# Mutating a minibinder against a Streptomyces RidA protein

The surface covered here is a helical face and its neighbouring loops on a RidA family protein from an unclassified Streptomyces. The binder is a helical, 87-residue miniprotein. All structures and binding changes come from a computer model, and none is measured.

Target sequence: MTPHITRINPEQLHPTPGYHHITVVEAGRTAFLAGQCPLDRSGAVVGPGDIEAQVDQVAANALAALSAVGARPDHVVRSVIYVVSADGGALGAAWRRLVGSSIGPAFTTASTLLGVAELGFAGQLIEVDLTAALPA

Starting binder: MEEIKKELEELLKKVKKMKYKEAVARVKEIVDLAETEEDIEALQKYFDESPAFHRYTNAMKMHLKKKFGDKGYDIALEVYQEYLKNN

Modelled complex:
């Protein structure tokens, strides 16, 4: 049931706040999720201007996508977080809310956090790109 | 369980018109009514059948985890994943 995943922080690299520098996965089935956006089922962006509501929607959407293939958040082996902001404080706040969310374990893996100028949907403030190792 | 379903029914009637933070707070209050594994399963099953509640998944699951630890989260997730297999 559980894929074999190893998370590594070499002692020569800086300590990390929850994520790992390296994630190694055994050969097997891999799910590449499309970037999860803060859209409801009708395709409308929720919570314009409300990053917290958007993080919560993205987390719910990502959990649905992972669950559709039988993956749990701790099966995630790579995550990329895009936040519409030039403010490092806003990036940190989005990170902390994701770590505390229903998909928080997804951010213990190899992770990248980026500030970007825009995302693909009008009013979209956050997008999360996940890759998961699937059970054998 | 009966009380939980009644409160969810009442919330469902108005949730689309509520402010986000108000709805989140109300979901957490309803989760606080759960005391048994059967209650947790009923909460999750109601969410599965009610698309308007999807955006409150964090509120529900993380409050279950706060109240019952990992067991509360895991039970709800198992019910959800079983629902997806069948739908």
């Amino acid at each position: 049931m559980t894929p074999h995943i190893t998370r590594i922080n070499p002692e020569q690299l800086h300590p990390t706040p929850g994520y790992h520098h390296i994630t190694v996965v055994e050969a097997g089935r891999t799910a590449f999720l499309a970037g999860q956006c803060p859209l409801d089922r009708s395709g409308a962006v929720v919570g314009p201007g409300d990053i917290e509501a958007q993080v919560d929607q993205v987390a719910a959407n990502a959990l649905a996508a992972l669950s559709a293939v039988g993956a749990r958040p701790d099966h995630v082996v790579r995550s990329v977080i895009y936040v519409v902001s030039a403010d490092g404080g806003a990036l940190g706040a989005a990170w902390r809310r994701l770590v505390g969310s229903s998909i928080g374990p997804a951010f213990t893996t190899a992770s990248t956090l980026l500030g970007v100028a825009e995302l693909g949907f009008a009013g979209q403030l956050i997008e999360v790109d996940l890759t998961a190792a699937l059970p054998a | 369980m009966e009380e939980i379903k009644k409160e969810l029914e009442e919330l469902l009637k108005k949730v689309k018109k509520m402010k986000y933070k108000e709805a989140v707070a109300r979901v957490k209050e309803i989760v606080d009514l759960a005391e048994t594994e059967e209650d947790i399963e009923a909460l999750q099953k109601y969410f599965d059948e009610s698309p308007a509640f999807h955006r409150y998944t964090n509120a529900m699951k993380m409050h279950l985890k706060k109240k019952f630890g990992d067991k509360g989260y895991d039970i709800a997730l198992e019910v959800y994943q079983e629902y997806l297999k069948n739908n």

Mutations are always in the binder. Each variant is compared with the baseline, the best design so far.

## The serine loop and the helical face

Binder N58 hydrogen-bonds to target D56 and S102, and binder Y73 to the S102 backbone. Is the N58T, Y73H variant predicted to bind worse than the baseline? Yes, far worse. No reliable pose emerges. Shorter side chains may miss these partners, but the two effects cannot be separated.

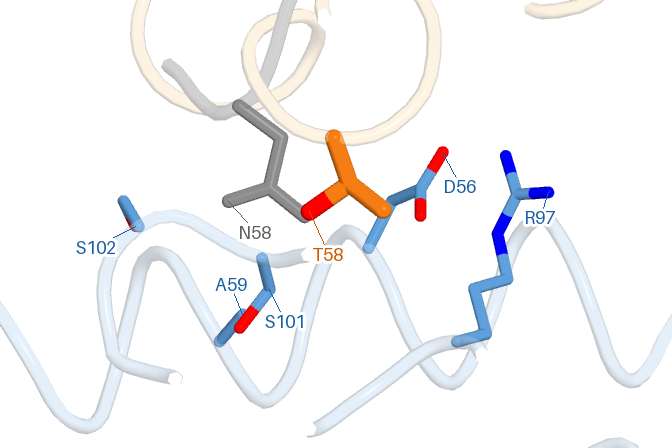
N58T near target D56, S101 and S102, with the old side chain gray, the new one orange and target residues blue. Each close-up shows one of several predicted models, with close polar atoms joined by dashes; the text follows the consensus of the predictions, so the two can differ.

Binder N58 also rests against target S101, while binder Y80 lies on target A64 and S67. Is N58Q with Y80M modelled as a tighter or a looser binder? Much looser. Its placement is uncertain, and either the longer amide or the lost ring could be responsible.

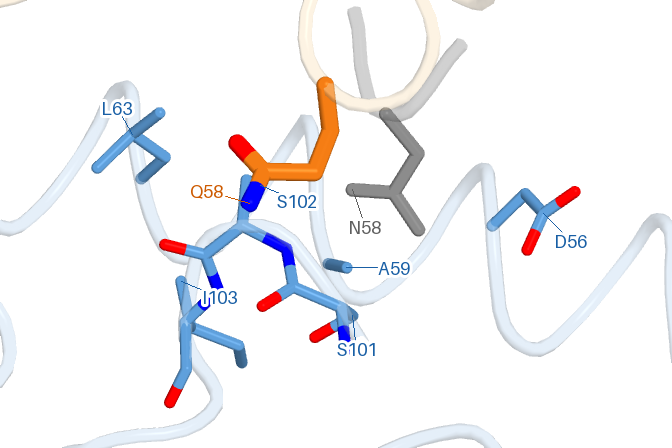
N58Q overlaid on the baseline pose, near target D56, S101 and S102.

What is the predicted verdict on Y80L alone, which replaces that ring over target A64 and S67? Unfavorable: weaker binding. Leucine touches target L63 and S67, and binder Q81 loses a hydrogen bond to S67. A broad ring probably covers this shallow surface better.

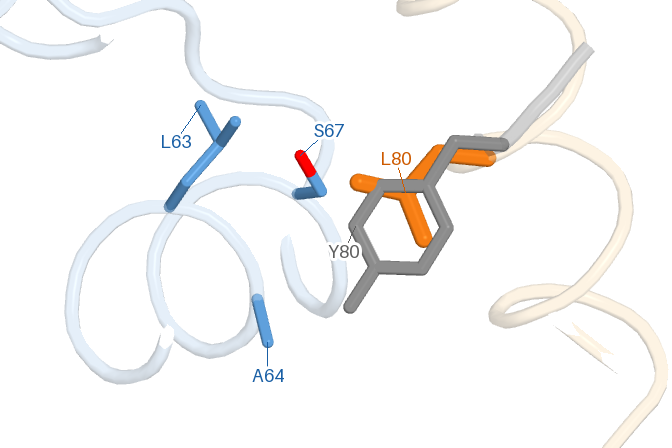
Y80L beside target L63, A64 and S67.

## The charged rim and the contacts across the face

Binder Y20 sits against target A53 and hydrogen-bonds to D56, while binder P51, in a loop, grazes target R41. Is Y20H with P51D predicted to be better, worse or a tie? Better, and both mutations enter the baseline. Histidine keeps tyrosine's contacts, aspartate forms a salt bridge with R41, and binder R55 settles against target A53, D56 and Q57. The charge pair is a plausible cause, though neither mutation is tested alone.

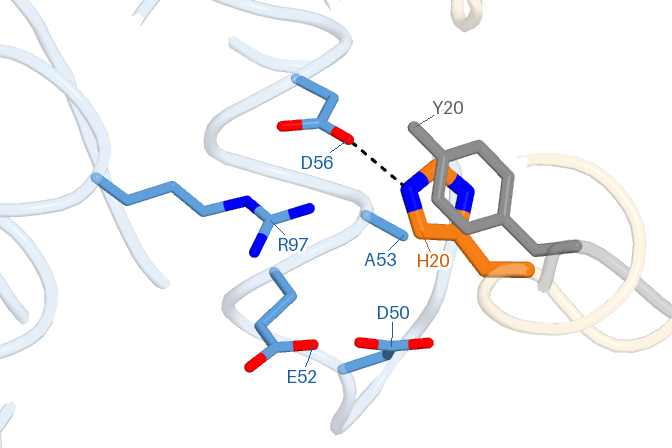
Y20H near target E52, A53 and D56.

In helix 5, binder L77 touches target L63 and R72, and binder L84 touches target S67. Is L77I with L84I expected to bind worse? Yes, worse. I84 adds target A68, but I77 loses R72. Isoleucine's branch near the backbone may suit this helix less well at either position.

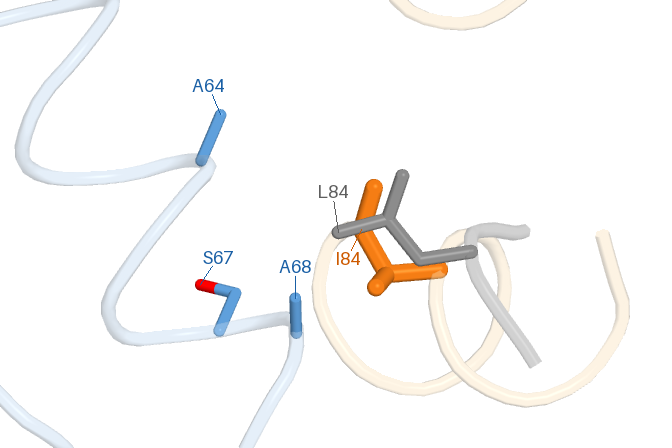
L84I beside target A64, S67 and A68.

Binder Y73 leans on target S102 and bonds to its backbone. Does Y73A make the modelled binding tighter or looser? Far looser. Alanine makes no lasting contact, and the salt bridge from binder D74 to target R72 disappears, as do hydrogen bonds from binder N58 and Q81. The tyrosine seems to steady its neighbours.

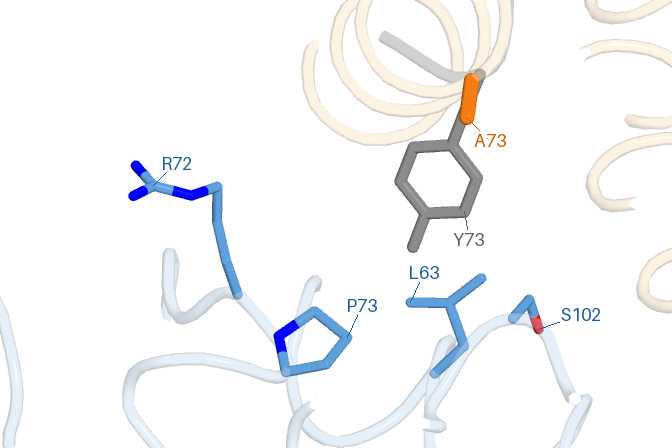
Y73A near target L63, R72 and S102.

Binder R55 lies along target A53, D56 and Q57. What is the computed verdict on R55M? Strongly unfavorable. The model finds no dependable pose. Methionine keeps much of arginine's length without its charge, but no salt bridge is seen here, so the contacts leave the size of the loss unexplained.

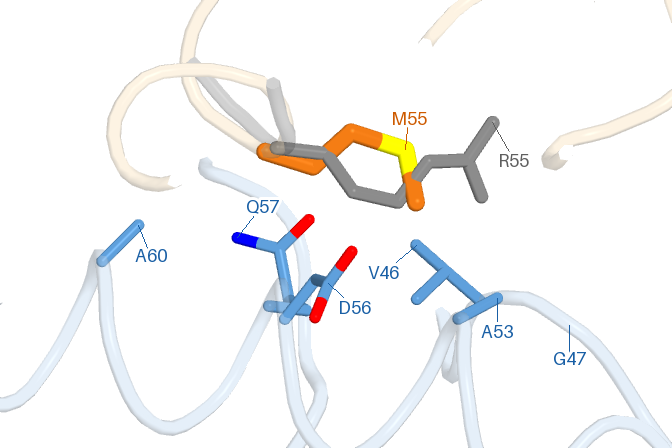
R55M near target A53, D56 and Q57.

Binder N58 now touches target S101 and hydrogen-bonds to S102, including its backbone. Is N58L better, worse or a tie in the prediction? Far worse, with no trustworthy pose. Leucine is similar in size but cannot hydrogen-bond through its side chain, which suggests that the amide matters.

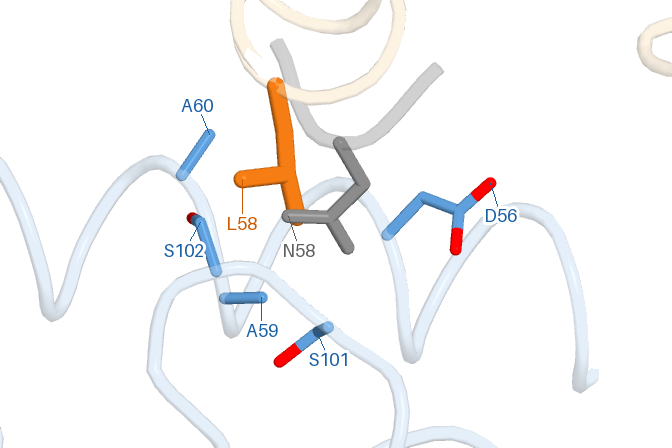
N58L near target D56, S101 and S102.

Y80A removes the binder's ring from target A64 and S67. Is this variant predicted to bind worse? Yes, far worse. Alanine loses steady contact, and binder Q81 again gives up a hydrogen bond to S67. Together with the milder loss for leucine, this points to a need for bulk.

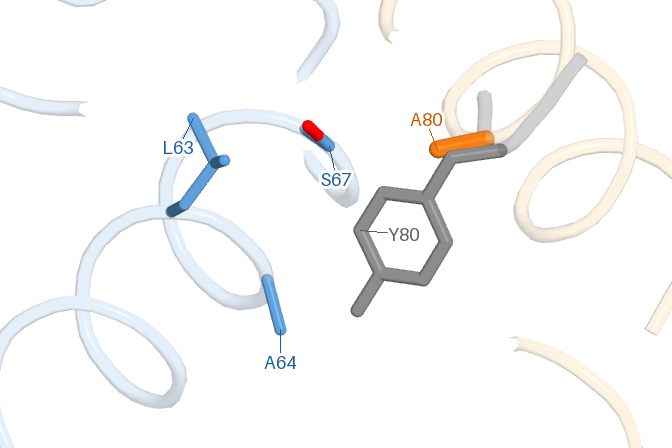
Y80A beside target L63, A64 and S67.

Binder H20 hydrogen-bonds to target D56, and binder Y73 to the target's S102 backbone. Is H20K with Y73R expected to be tighter or looser? Much looser. The complex has no well-supported arrangement. Flexible, charged chains may be poor substitutes for rings, though either mutation could dominate.

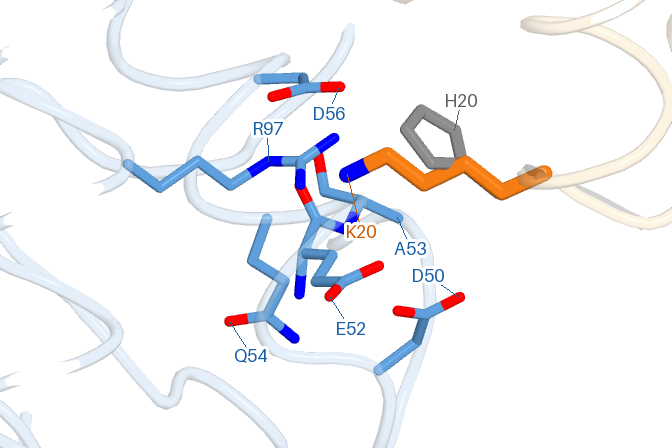
H20K overlaid on the baseline pose, near target E52, A53 and D56.

What is the modelled verdict on Y73H alone, at the binder's contact with target S102? Strongly unfavorable. Histidine still touches S102 but loses the backbone hydrogen bond, and binder N58 and Q81 lose bonds too. A ring alone appears insufficient without tyrosine's reach and hydroxyl.

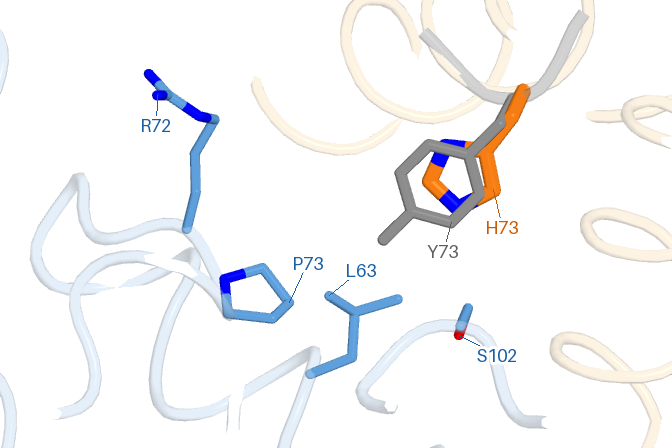
Y73H near target L63, R72 and S102.

## Around helices 3 and 4 of the binder

Binder K61, in helix 4, rests on target L63. Is K61F predicted to be better, worse or a tie? Better, and it joins the baseline. Phenylalanine contacts both L63 and S102 on the target, although binder N58 loses a hydrogen bond to S102. An uncharged ring probably covers the exposed leucine better than lysine does.

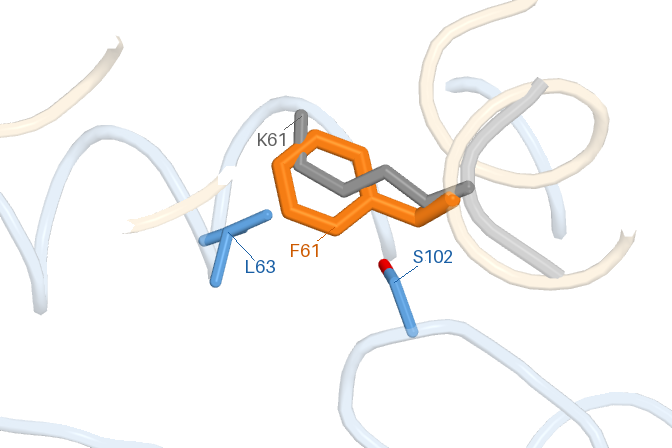
K61F beside target L63 and S102.

Binder Y46, in helix 3, has no sustained target contact. Is Y46Q computed to bind worse? Yes, worse. Glutamine makes no such contact either, yet binder D51 loses packing against target R41, and binder Y80 against target S67. The tyrosine may support the binder's own shape.

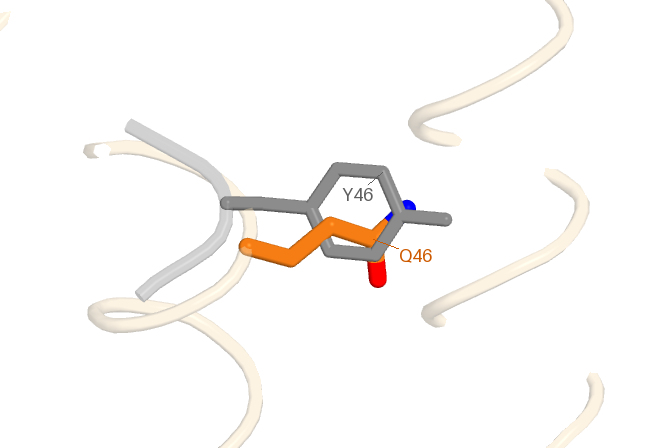
Y46Q, with no target residue close enough to draw.

In this baseline, binder R55 touches target V46, D56 and Q57. Is R55M now modelled as tighter or looser? Neither; predicted affinity is about the same, and arginine stays. Methionine lies against target A53 and Q57. The baselines for the two R55M variants differ only by K61F, so phenylalanine may make arginine less necessary.

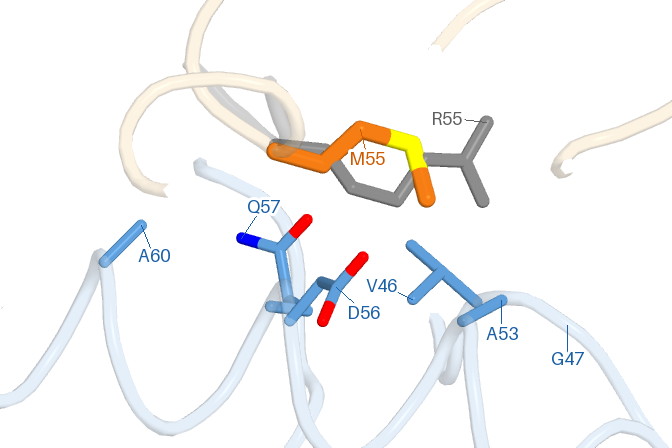
R55M near target V46, A53 and Q57.

## The perimeter and the fold behind it

Binder H20 meets target A53 and D56, while binder M62 lies on target S101 and S102. What is the predicted verdict on H20R with M62K? Unfavorable. Arginine loses D56, lysine only skims the serine loop, and binder K21 loses its salt bridge to target E52. Poorer fit at either site could account for it.

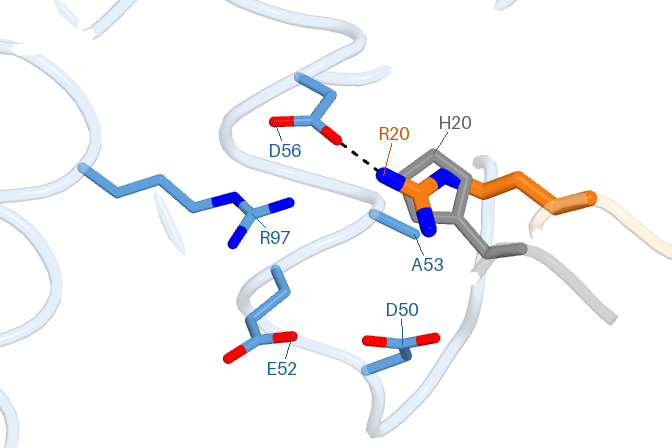
H20R near target E52, A53 and D56.

Binder D51 forms a salt bridge with target R41. Is D51W expected to be better, worse or a tie? Worse. Tryptophan still touches R41 but cannot pair with its charge, and the bridge from binder K21 to target E52 also goes. Charge seems more useful here than bulk.

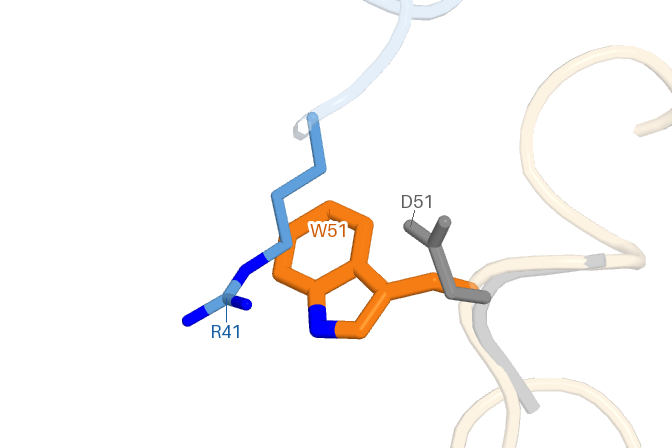
D51W beside target R41.

Binder V27, in helix 2, makes no persistent target contact. Is V27M predicted to bind worse? Yes, far worse. Methionine stays clear of the target too, so the contacts offer no explanation. The longer side chain might disturb packing within the binder.

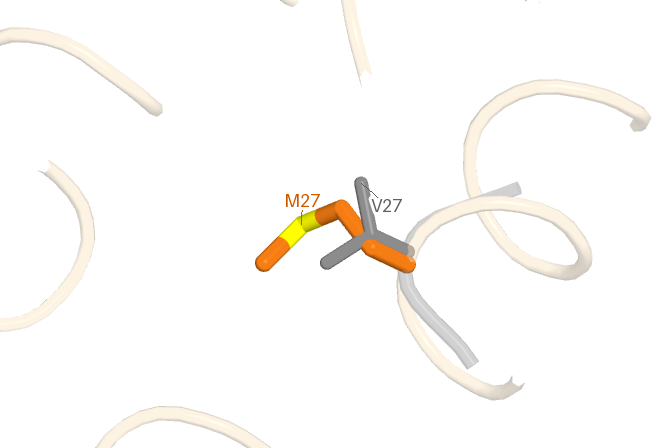
V27M, with no target residue close enough to draw.

Binder Q81 hydrogen-bonds to target S67 and the A71 backbone, and binder L84 touches S67. Is Q81M with L84Y tighter or looser in the model? Looser. Both new side chains touch more of the target, but Q81's hydrogen bonds vanish, along with the bridge from binder D74 to target R72. Extra packing apparently fails to replace the polar contacts.

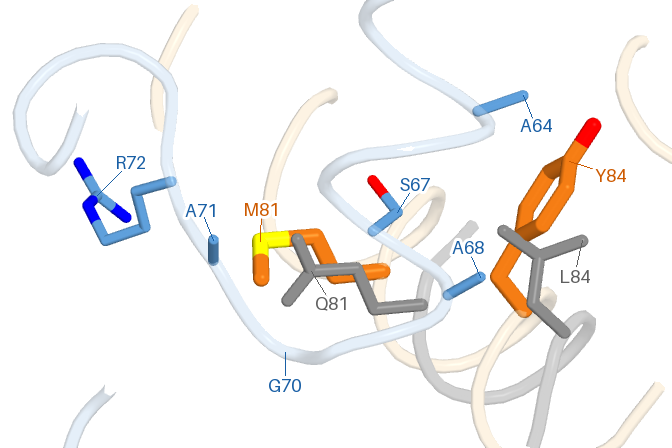
Q81M and L84Y near target A64, S67, A71 and R72.

Binder K21 pairs with target E52, and binder M62 covers target S101 and S102. What is the computed verdict on K21R with M62L? Unfavorable. Arginine keeps the salt bridge, while leucine only brushes the loop and binder F61 loses S102. This suggests that methionine's reach helps, though neither mutation is isolated.

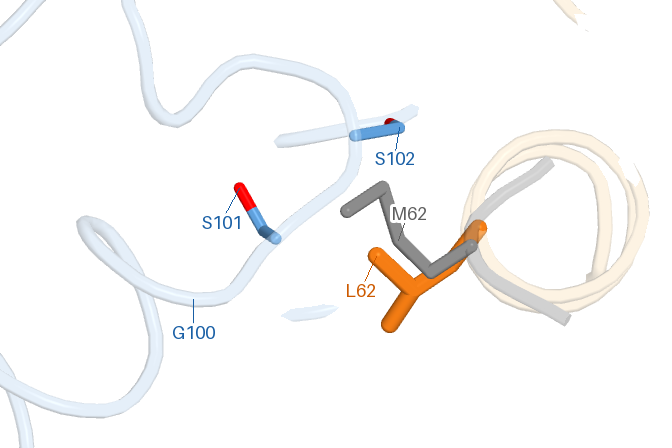
M62L near target G100, S101 and S102.

## What this surface asks of a binder

The best design carries Y20H, P51D and K61F. It is predicted to bind far better than the starting binder, with a confidently modelled interface.

Final binder: MEEIKKELEELLKKVKKMKHKEAVARVKEIVDLAETEEDIEALQKYFDESDAFHRYTNAMFMHLKKKFGDKGYDIALEVYQEYLKNN

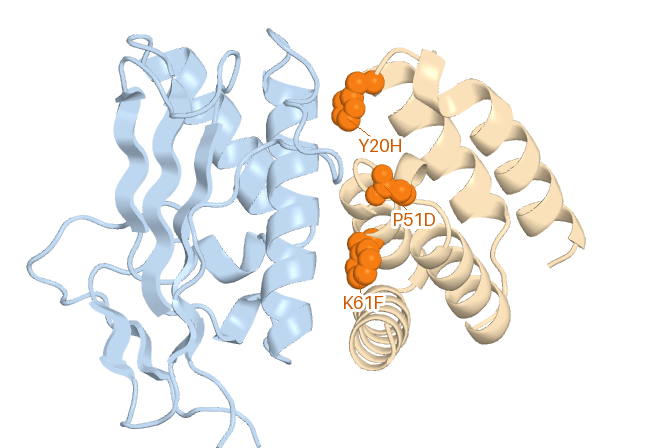
The final complex, with the target pale blue, the binder pale orange and side chains that differ from the start as orange spheres.

At the target's S101–S102 loop, the predictions favor precisely placed hydrogen bonds from binder N58 and Y73. On the helical face they favor broad rings, with binder F61 over target L63 and binder Y80 over target A64 and S67. At the rim they favor an acid at binder position 51, opposite target R41.

Evidence from paired mutations is less specific, but supports keeping binder H20 against target D56, M62 on the serine loop, Q81 bonded to target S67 and A71, and leucines at 77 and 84. The best design also has salt bridges from binder K21 to target E52 and from binder D74 to target R72. Binder position 55 accepts methionine in place of arginine only when F61 is present.

The predictions argue against shrinking Y73 or Y80, trading hydrogen bonds or salt bridges for nonpolar bulk, and assuming that binder residues without target contacts, such as V27 and Y46, are free to change.